Engineer: How does a nanobody grip a surface where polar strand residues lie beside exposed hydrophobic side chains? That is the problem on this single-stranded DNA-binding protein from Staphylococcus.

The target sequence is: MPLINQFQVTGTFSKPPHYFDASETPFITFSIKVKRNYHSKNDKPIYDFLSCKAFGATATYIHETCKEEDHVAITGQIQTRRFEYQGERRYATELVVSQLENFPL

The starting nanobody is: QLQLVESGGGLVQAGGSMRLSCAASGTISDYTVGWHRQAPGKQRELVAKILFIFTAYDDSVKGRFTISRDNTKNTVYLQMNSLKVEDTAVYYCAAAEAMKGDFGYWGQGTQVTVSS

Predicted structure:
Amino acid sequence: MPLINQFQVTGTFSKPPHYFDASETPFITFSIKVKRNYHSKNDKPIYDFLSCKAFGATATYIHETCKEEDHVAITGQIQTRRFEYQGERRYATELVVSQLENFPL
Amino acid sequence: QLQLVESGGGLVQAGGSMRLSCAASGTISDYTVGWHRQAPGKQRELVAKILFIFTAYDDSVKGRFTISRDNTKNTVYLQMNSLKVEDTAVYYCAAAEAMKGDFGYWGQGTQVTVSS
Repeated sequence: MPLINQFQVTGTFSKPPHYFDASETPFITFSIKVKRNYHSKNDKPIYDFLSCKAFGATATYIHETCKEEDHVAITGQIQTRRFEYQGERRYATELVVSQLENFPL
Repeated sequence: QLQLVESGGGLVQAGGSMRLSCAASGTISDYTVGWHRQAPGKQRELVAKILFIFTAYDDSVKGRFTISRDNTKNTVYLQMNSLKVEDTAVYYCAAAEAMKGDFGYWGQGTQVTVSS
């Protein structure tokens, strides 16, 4: 069977991206705010805040062109990052962005 | 060098429907593809664009026009319903490479004429 791991999301930067260029491979971390297609019981919008990162040229592009509240379309792969906390193995789910575009009309 | 060829234009009565096609010479699955139009004496305007599953429309065509793509055929479509005389224009297909910001590839255009 073919292996499929791909996400496609539109949303806005919830805060300024954090760029790291001191490593061997530059990378950037950011959070994308995505509105759900339904409201809360109090008729208020519901948002998800998705943990994203990008590497290399994509990280550089995001660093140079993106700011808080920008509207974007993103695609890439979903990955887990393993780490330890107080002797226990923990996992974080992260969206690794391979392509990002400004997407207002 | 990516090439785009529009087809499907012609004469249609107001209230009618028409479907435009944009055939690409290569893979466009990660390109933003847009339909633009230019009416006589007016500036060229973007009316619809598609990237992956995401679509966006100008307010003047929202609810009447639908952009879609078939990546297996490297083709993008514009379904135009409830056509109005003011939709009369030359329609252009254009594509932007990933993370380039601008439409860098353009077709030669196809004429759409809506008669009353």

Analyst: Every structure and binding effect here comes from computation, not measurement. Numbering runs sequentially along each chain, without an antibody scheme.

Engineer: Binder A98, in CDR3, rests against target Q99. How does A98→S alter recognition?

Analyst: Predicted recognition worsens. The mutant has no reliable pose, so contacts cannot explain why.

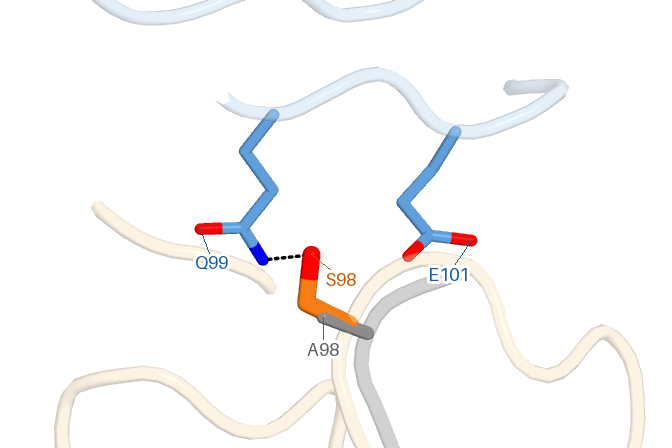
A98→S near target Q99 and E101, with the old side chain gray, the new one orange and target residues blue. In every panel, a dashed line is a polar contact in that particular model; the text counts only contacts that most of the models share.

Engineer: Neighbouring binder M99 touches target Y61 and Q99, and its backbone bonds to E101. Would A98→K with M99→N make binding worse or better?

Analyst: Better, in the prediction, and this becomes the baseline. Both positions keep their contacts, and N99 adds hydrogen bonds to the backbone of target S98 and L100. Binder K49 gains a bond to target N102, while binder L51 leaves target F103. Neither edit can take sole credit.

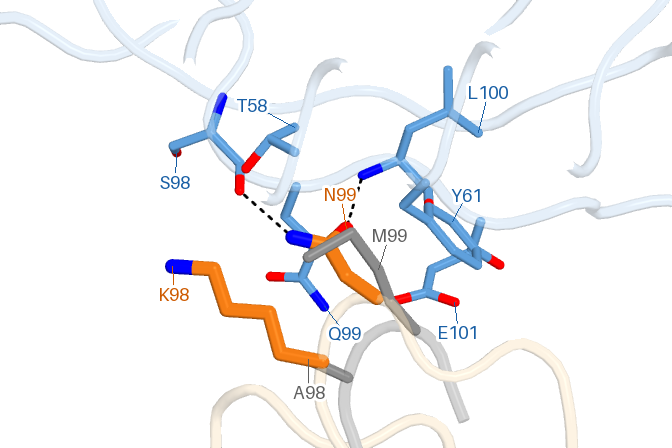
A98→K and M99→N beside target Y61, S98, Q99, L100 and E101.

Engineer: In CDR2, K49 and A56 both touch target F103 and L105, and K49 bonds to the target backbone. With K49→P and A56→D, is binding up, down or flat?

Analyst: Sharply down, as modelled, with no dependable pose. Proline cannot donate lysine's hydrogen bonds, and aspartate puts charge beside hydrophobic groups, so either could be responsible.

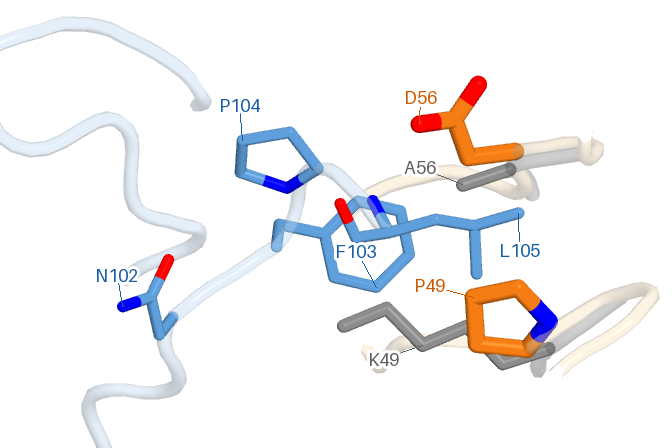
K49→P and A56→D, laid onto the earlier pose, beside target N102, F103, P104 and L105.

Engineer: CDR2's F52 lies against target Q8, T75 and Q99. How does F52→W affect the favourability of binding?

Analyst: Computed favourability goes up, and W52 joins the baseline. It keeps those contacts and adds target A73 and I74, probably because the larger ring covers more of the strand surface.

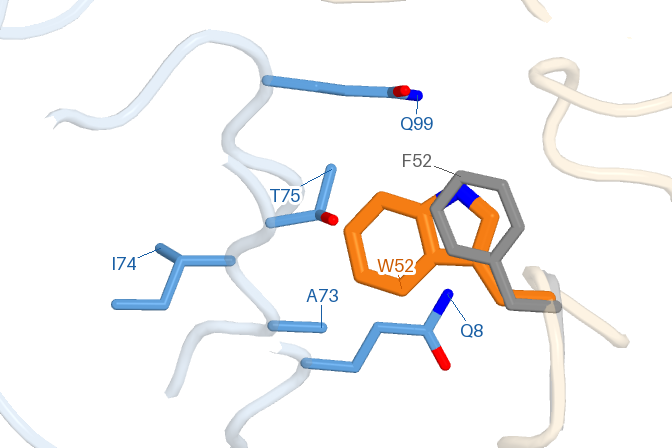
F52→W against target Q8, A73, I74, T75 and Q99.

Engineer: In CDR3, K98 touches target Q99, while K100 only grazes target Y61 and E101. Is K98→Y with K100→M likely to strengthen binding?

Analyst: No, it is predicted to weaken greatly, and the pose is uncertain. Ring bulk or the loss of positive charge might be the cause.

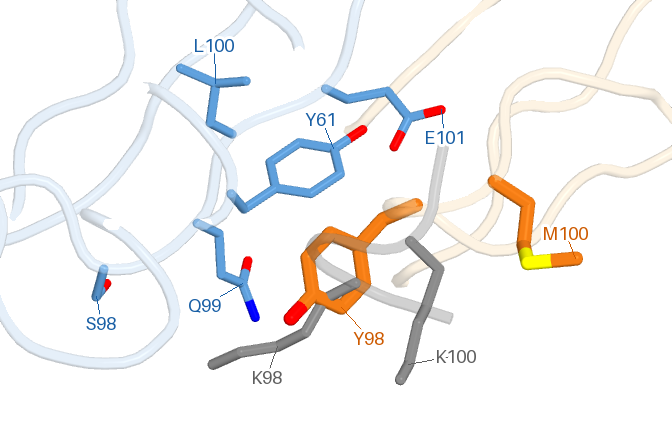
K98→Y and K100→M near target Y61, Q99 and E101.

Engineer: CDR2's F54 sits among target Q8, V9, T10, A73 and F103. What does F54→Y do to recognition?

Analyst: Modelled recognition worsens. Tyrosine retains only target T10 and F103, suggesting that its hydroxyl fits poorly in this partly hydrophobic patch.

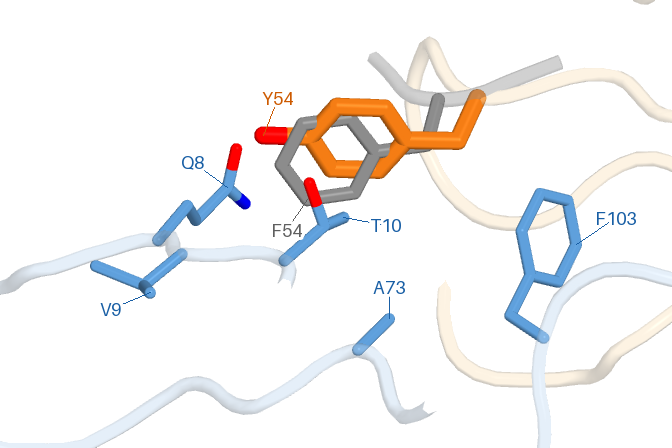
F54→Y among target Q8, V9, T10, A73 and F103.

Engineer: CDR2's D58 just brushes target L105, and binder K98 meets target Q99. Would D58→Y with K98→T bind worse or better?

Analyst: Far worse, by prediction. Y58 remains peripheral. T98 keeps target Q99 and adds packing and a backbone bond to E101, but binder D30 and N99 lose interactions with target Q99, and K49 loses its bond to target N102. The binder may shift as a whole.

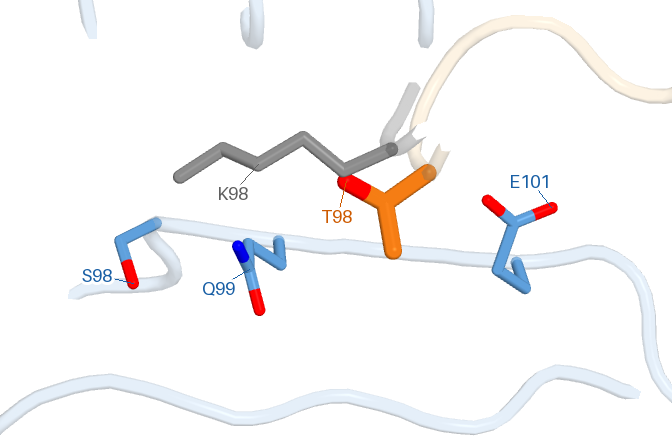
K98→T near target S98, Q99 and E101.

Engineer: Binder W52 spans target Q8, A73, I74, T75 and Q99, and binder A56 meets target F103, P104 and L105. Up, down or flat for W52→F with A56→T?

Analyst: Predicted binding is far down. F52 gives up target A73 and I74, and T56 loses P104. The smaller ring probably costs something, and threonine's branch may add to that.

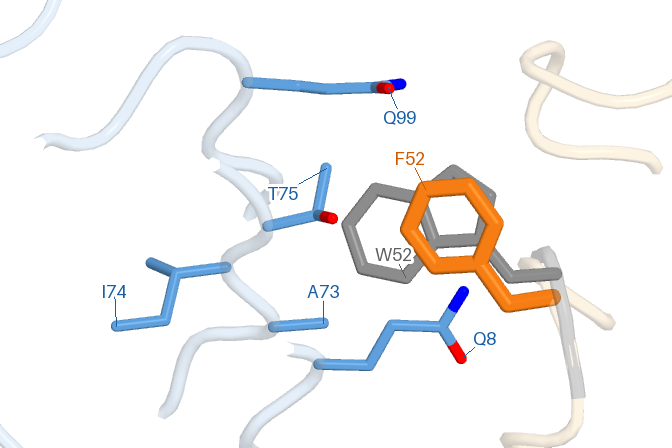
W52→F against target Q8, A73, I74, T75 and Q99.

Engineer: Binder N99 touches target Y61 and Q99 and bonds to S98, L100 and E101. How does favourability respond to N99→Y?

Analyst: It drops steeply in the prediction. Tyrosine keeps target Y61 and E101 and bonds to T58 on the helix, but loses S98, Q99 and L100. Binder K49, A56 and G101 also lose interactions, so the ring may be too bulky to seat here.

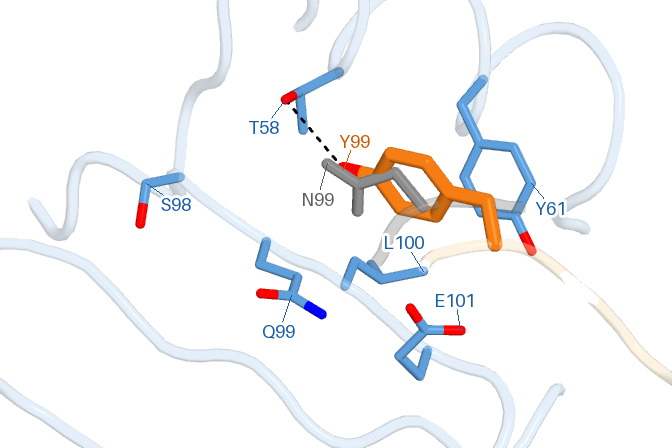
N99→Y beside target T58, Y61, S98, Q99, L100 and E101.

Engineer: Is K98→V alone, at the binder's contact with target Q99, likely to strengthen binding?

Analyst: No, much weaker binding is expected, and no trustworthy pose emerges. Valine, like threonine, branches close to the backbone, which may suit this loop poorly, though that would not explain serine.

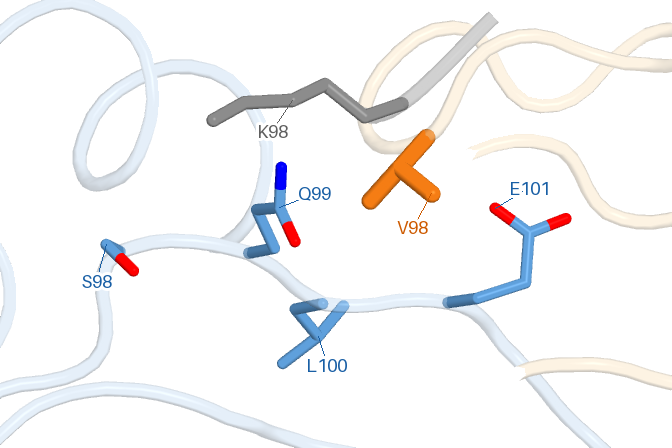
K98→V near target S98, Q99, L100 and E101.

Engineer: CDR2's L51 now touches only target E101. How does L51→I change recognition?

Analyst: Predicted recognition improves, so I51 enters the baseline. It touches both E101 and F103 on the target, and binder W52 gains a hydrogen bond to target Q99. Moving the branch plausibly improves packing and adjusts the neighbouring ring.

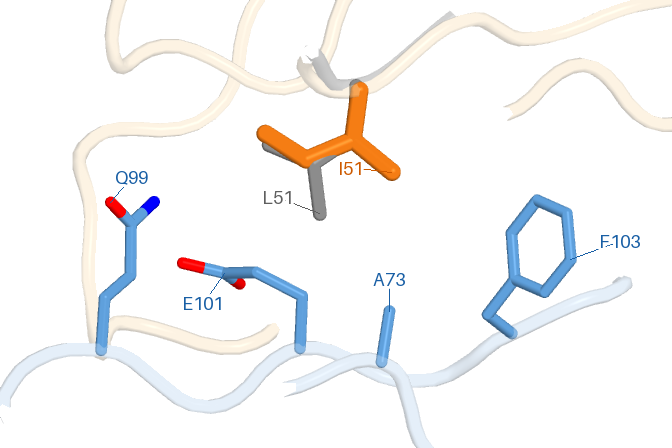
L51→I near target A73, Q99, E101 and F103.

Engineer: With I51 on those residues and W52 across the target strands, would I51→L plus W52→I be worse or better?

Analyst: Far worse for computed binding. L51 loses target F103, and I52 holds only T75. New contacts elsewhere, including a salt bridge from binder K49 to target E101, apparently cannot replace the lost ring packing and hydrogen bonds.

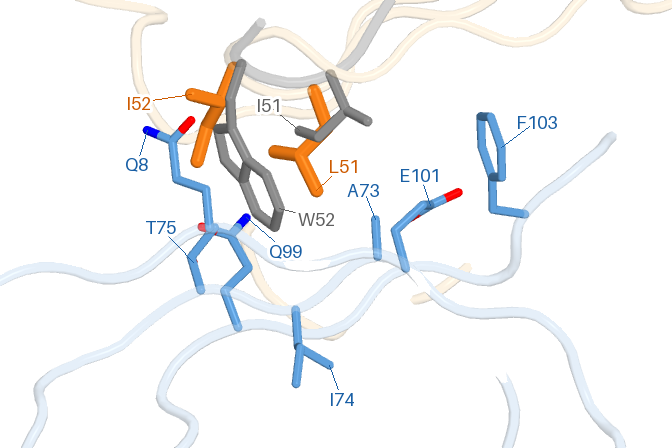
I51→L and W52→I beside target Q8, T75, Q99, E101 and F103.

Engineer: Binder N99 bonds to the target strand through both side chain and backbone. Does N99→P send binding up, down or nowhere?

Analyst: Far down, as predicted, without a credible pose. Proline lacks a backbone NH and restricts the loop, which could disrupt pairing with target E101.

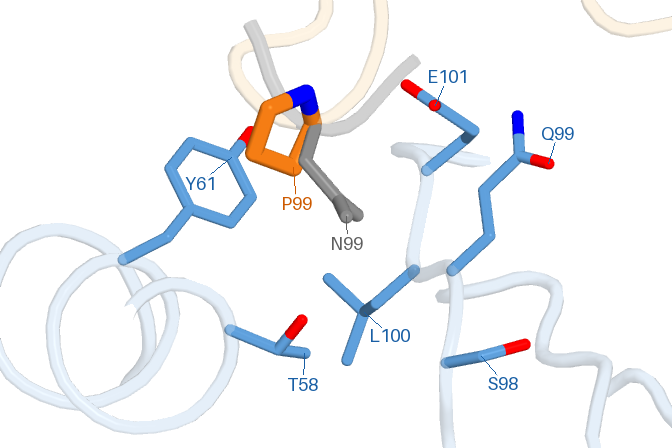
N99→P, laid onto the earlier pose, near target Y61, S98, L100 and E101.

Engineer: Binder K98 and N99 both lean on target Q99. What happens to favourability with K98→V and N99→Q?

Analyst: Modelled favourability falls a long way. V98 touches target Q99, while the new glutamine keeps target Y61, L100 and E101 but loses S98 and Q99. Binder D30, A56 and G101 also lose interactions. Valine is already damaging alone, so glutamine's share is unclear.

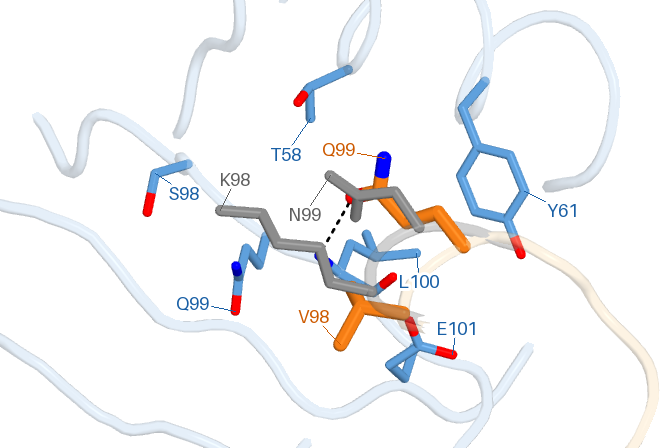
K98→V and N99→Q beside target Y61, S98, Q99, L100 and E101.

Engineer: Binder N99's side chain bonds to the backbone of target S98 and L100. Is N99→M likely to strengthen binding?

Analyst: No, it is predicted to be about neutral, and the baseline keeps N99. Methionine lacks those bonds but retains packing on target Y61 and Q99 and the backbone bond to E101. Binder W52 and G101 also lose hydrogen bonds. Packing may compensate, so asparagine's extra bonds appear dispensable.

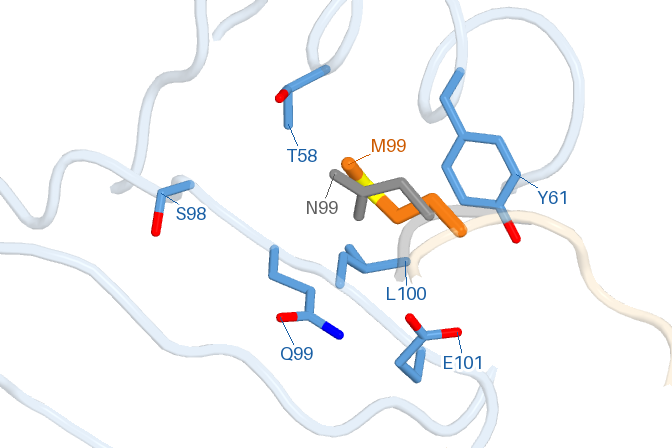
N99→M beside target Y61, S98, Q99, L100 and E101.

Engineer: Binder W52 covers target Q8, A73, I74 and T75 and bonds to Q99. How does W52→L alter recognition?

Analyst: It worsens in the prediction. Leucine reaches only target Q8 and T75. Binder I53 picks up target Q8, but K49 and N99 lose packing. Hydrophobicity without the ring's breadth seems insufficient.

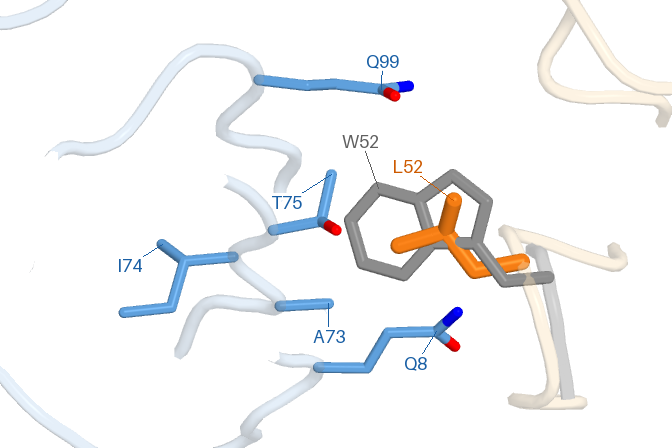
W52→L against target Q8, A73, I74, T75 and Q99.

Engineer: Which design is best overall?

Analyst: The one carrying L51→I, F52→W, A98→K and M99→N. Its predicted binding is far better than the starting nanobody's, and its interface is modelled with confidence.

Its sequence is: QLQLVESGGGLVQAGGSMRLSCAASGTISDYTVGWHRQAPGKQRELVAKIIWIFTAYDDSVKGRFTISRDNTKNTVYLQMNSLKVEDTAVYYCAAAEKNKGDFGYWGQGTQVTVSS

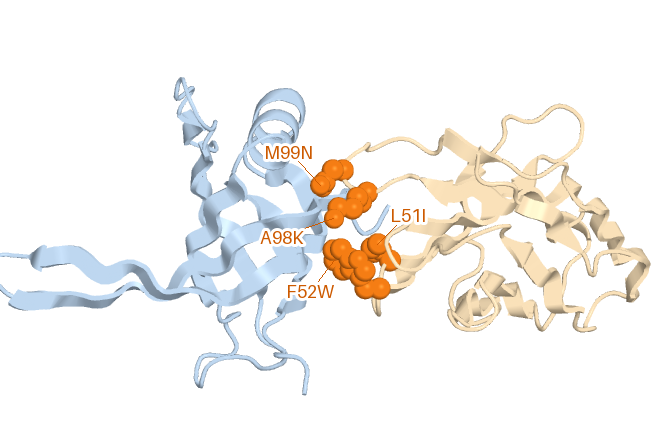
The final complex, with the target pale blue, the binder pale orange and side chains that differ from the start as orange spheres.

Engineer: What does this target want from a binder?

Analyst: In CDR2, the predictions favour a broad tryptophan at 52 across the target strands, phenylalanine at 54, and isoleucine at 51 against target E101 and F103. They also favour keeping K49, which bonds to the target backbone, and small A56 beside target F103 to L105, although those binder positions change only in paired edits.

In CDR3, they favour lysine at 98 against target Q99, and asparagine or methionine at 99, touching target Y61 with a backbone bond to E101. They argue against smaller side chains at binder position 52, tyrosine at 54, serine or valine at 98, and proline or tyrosine at 99.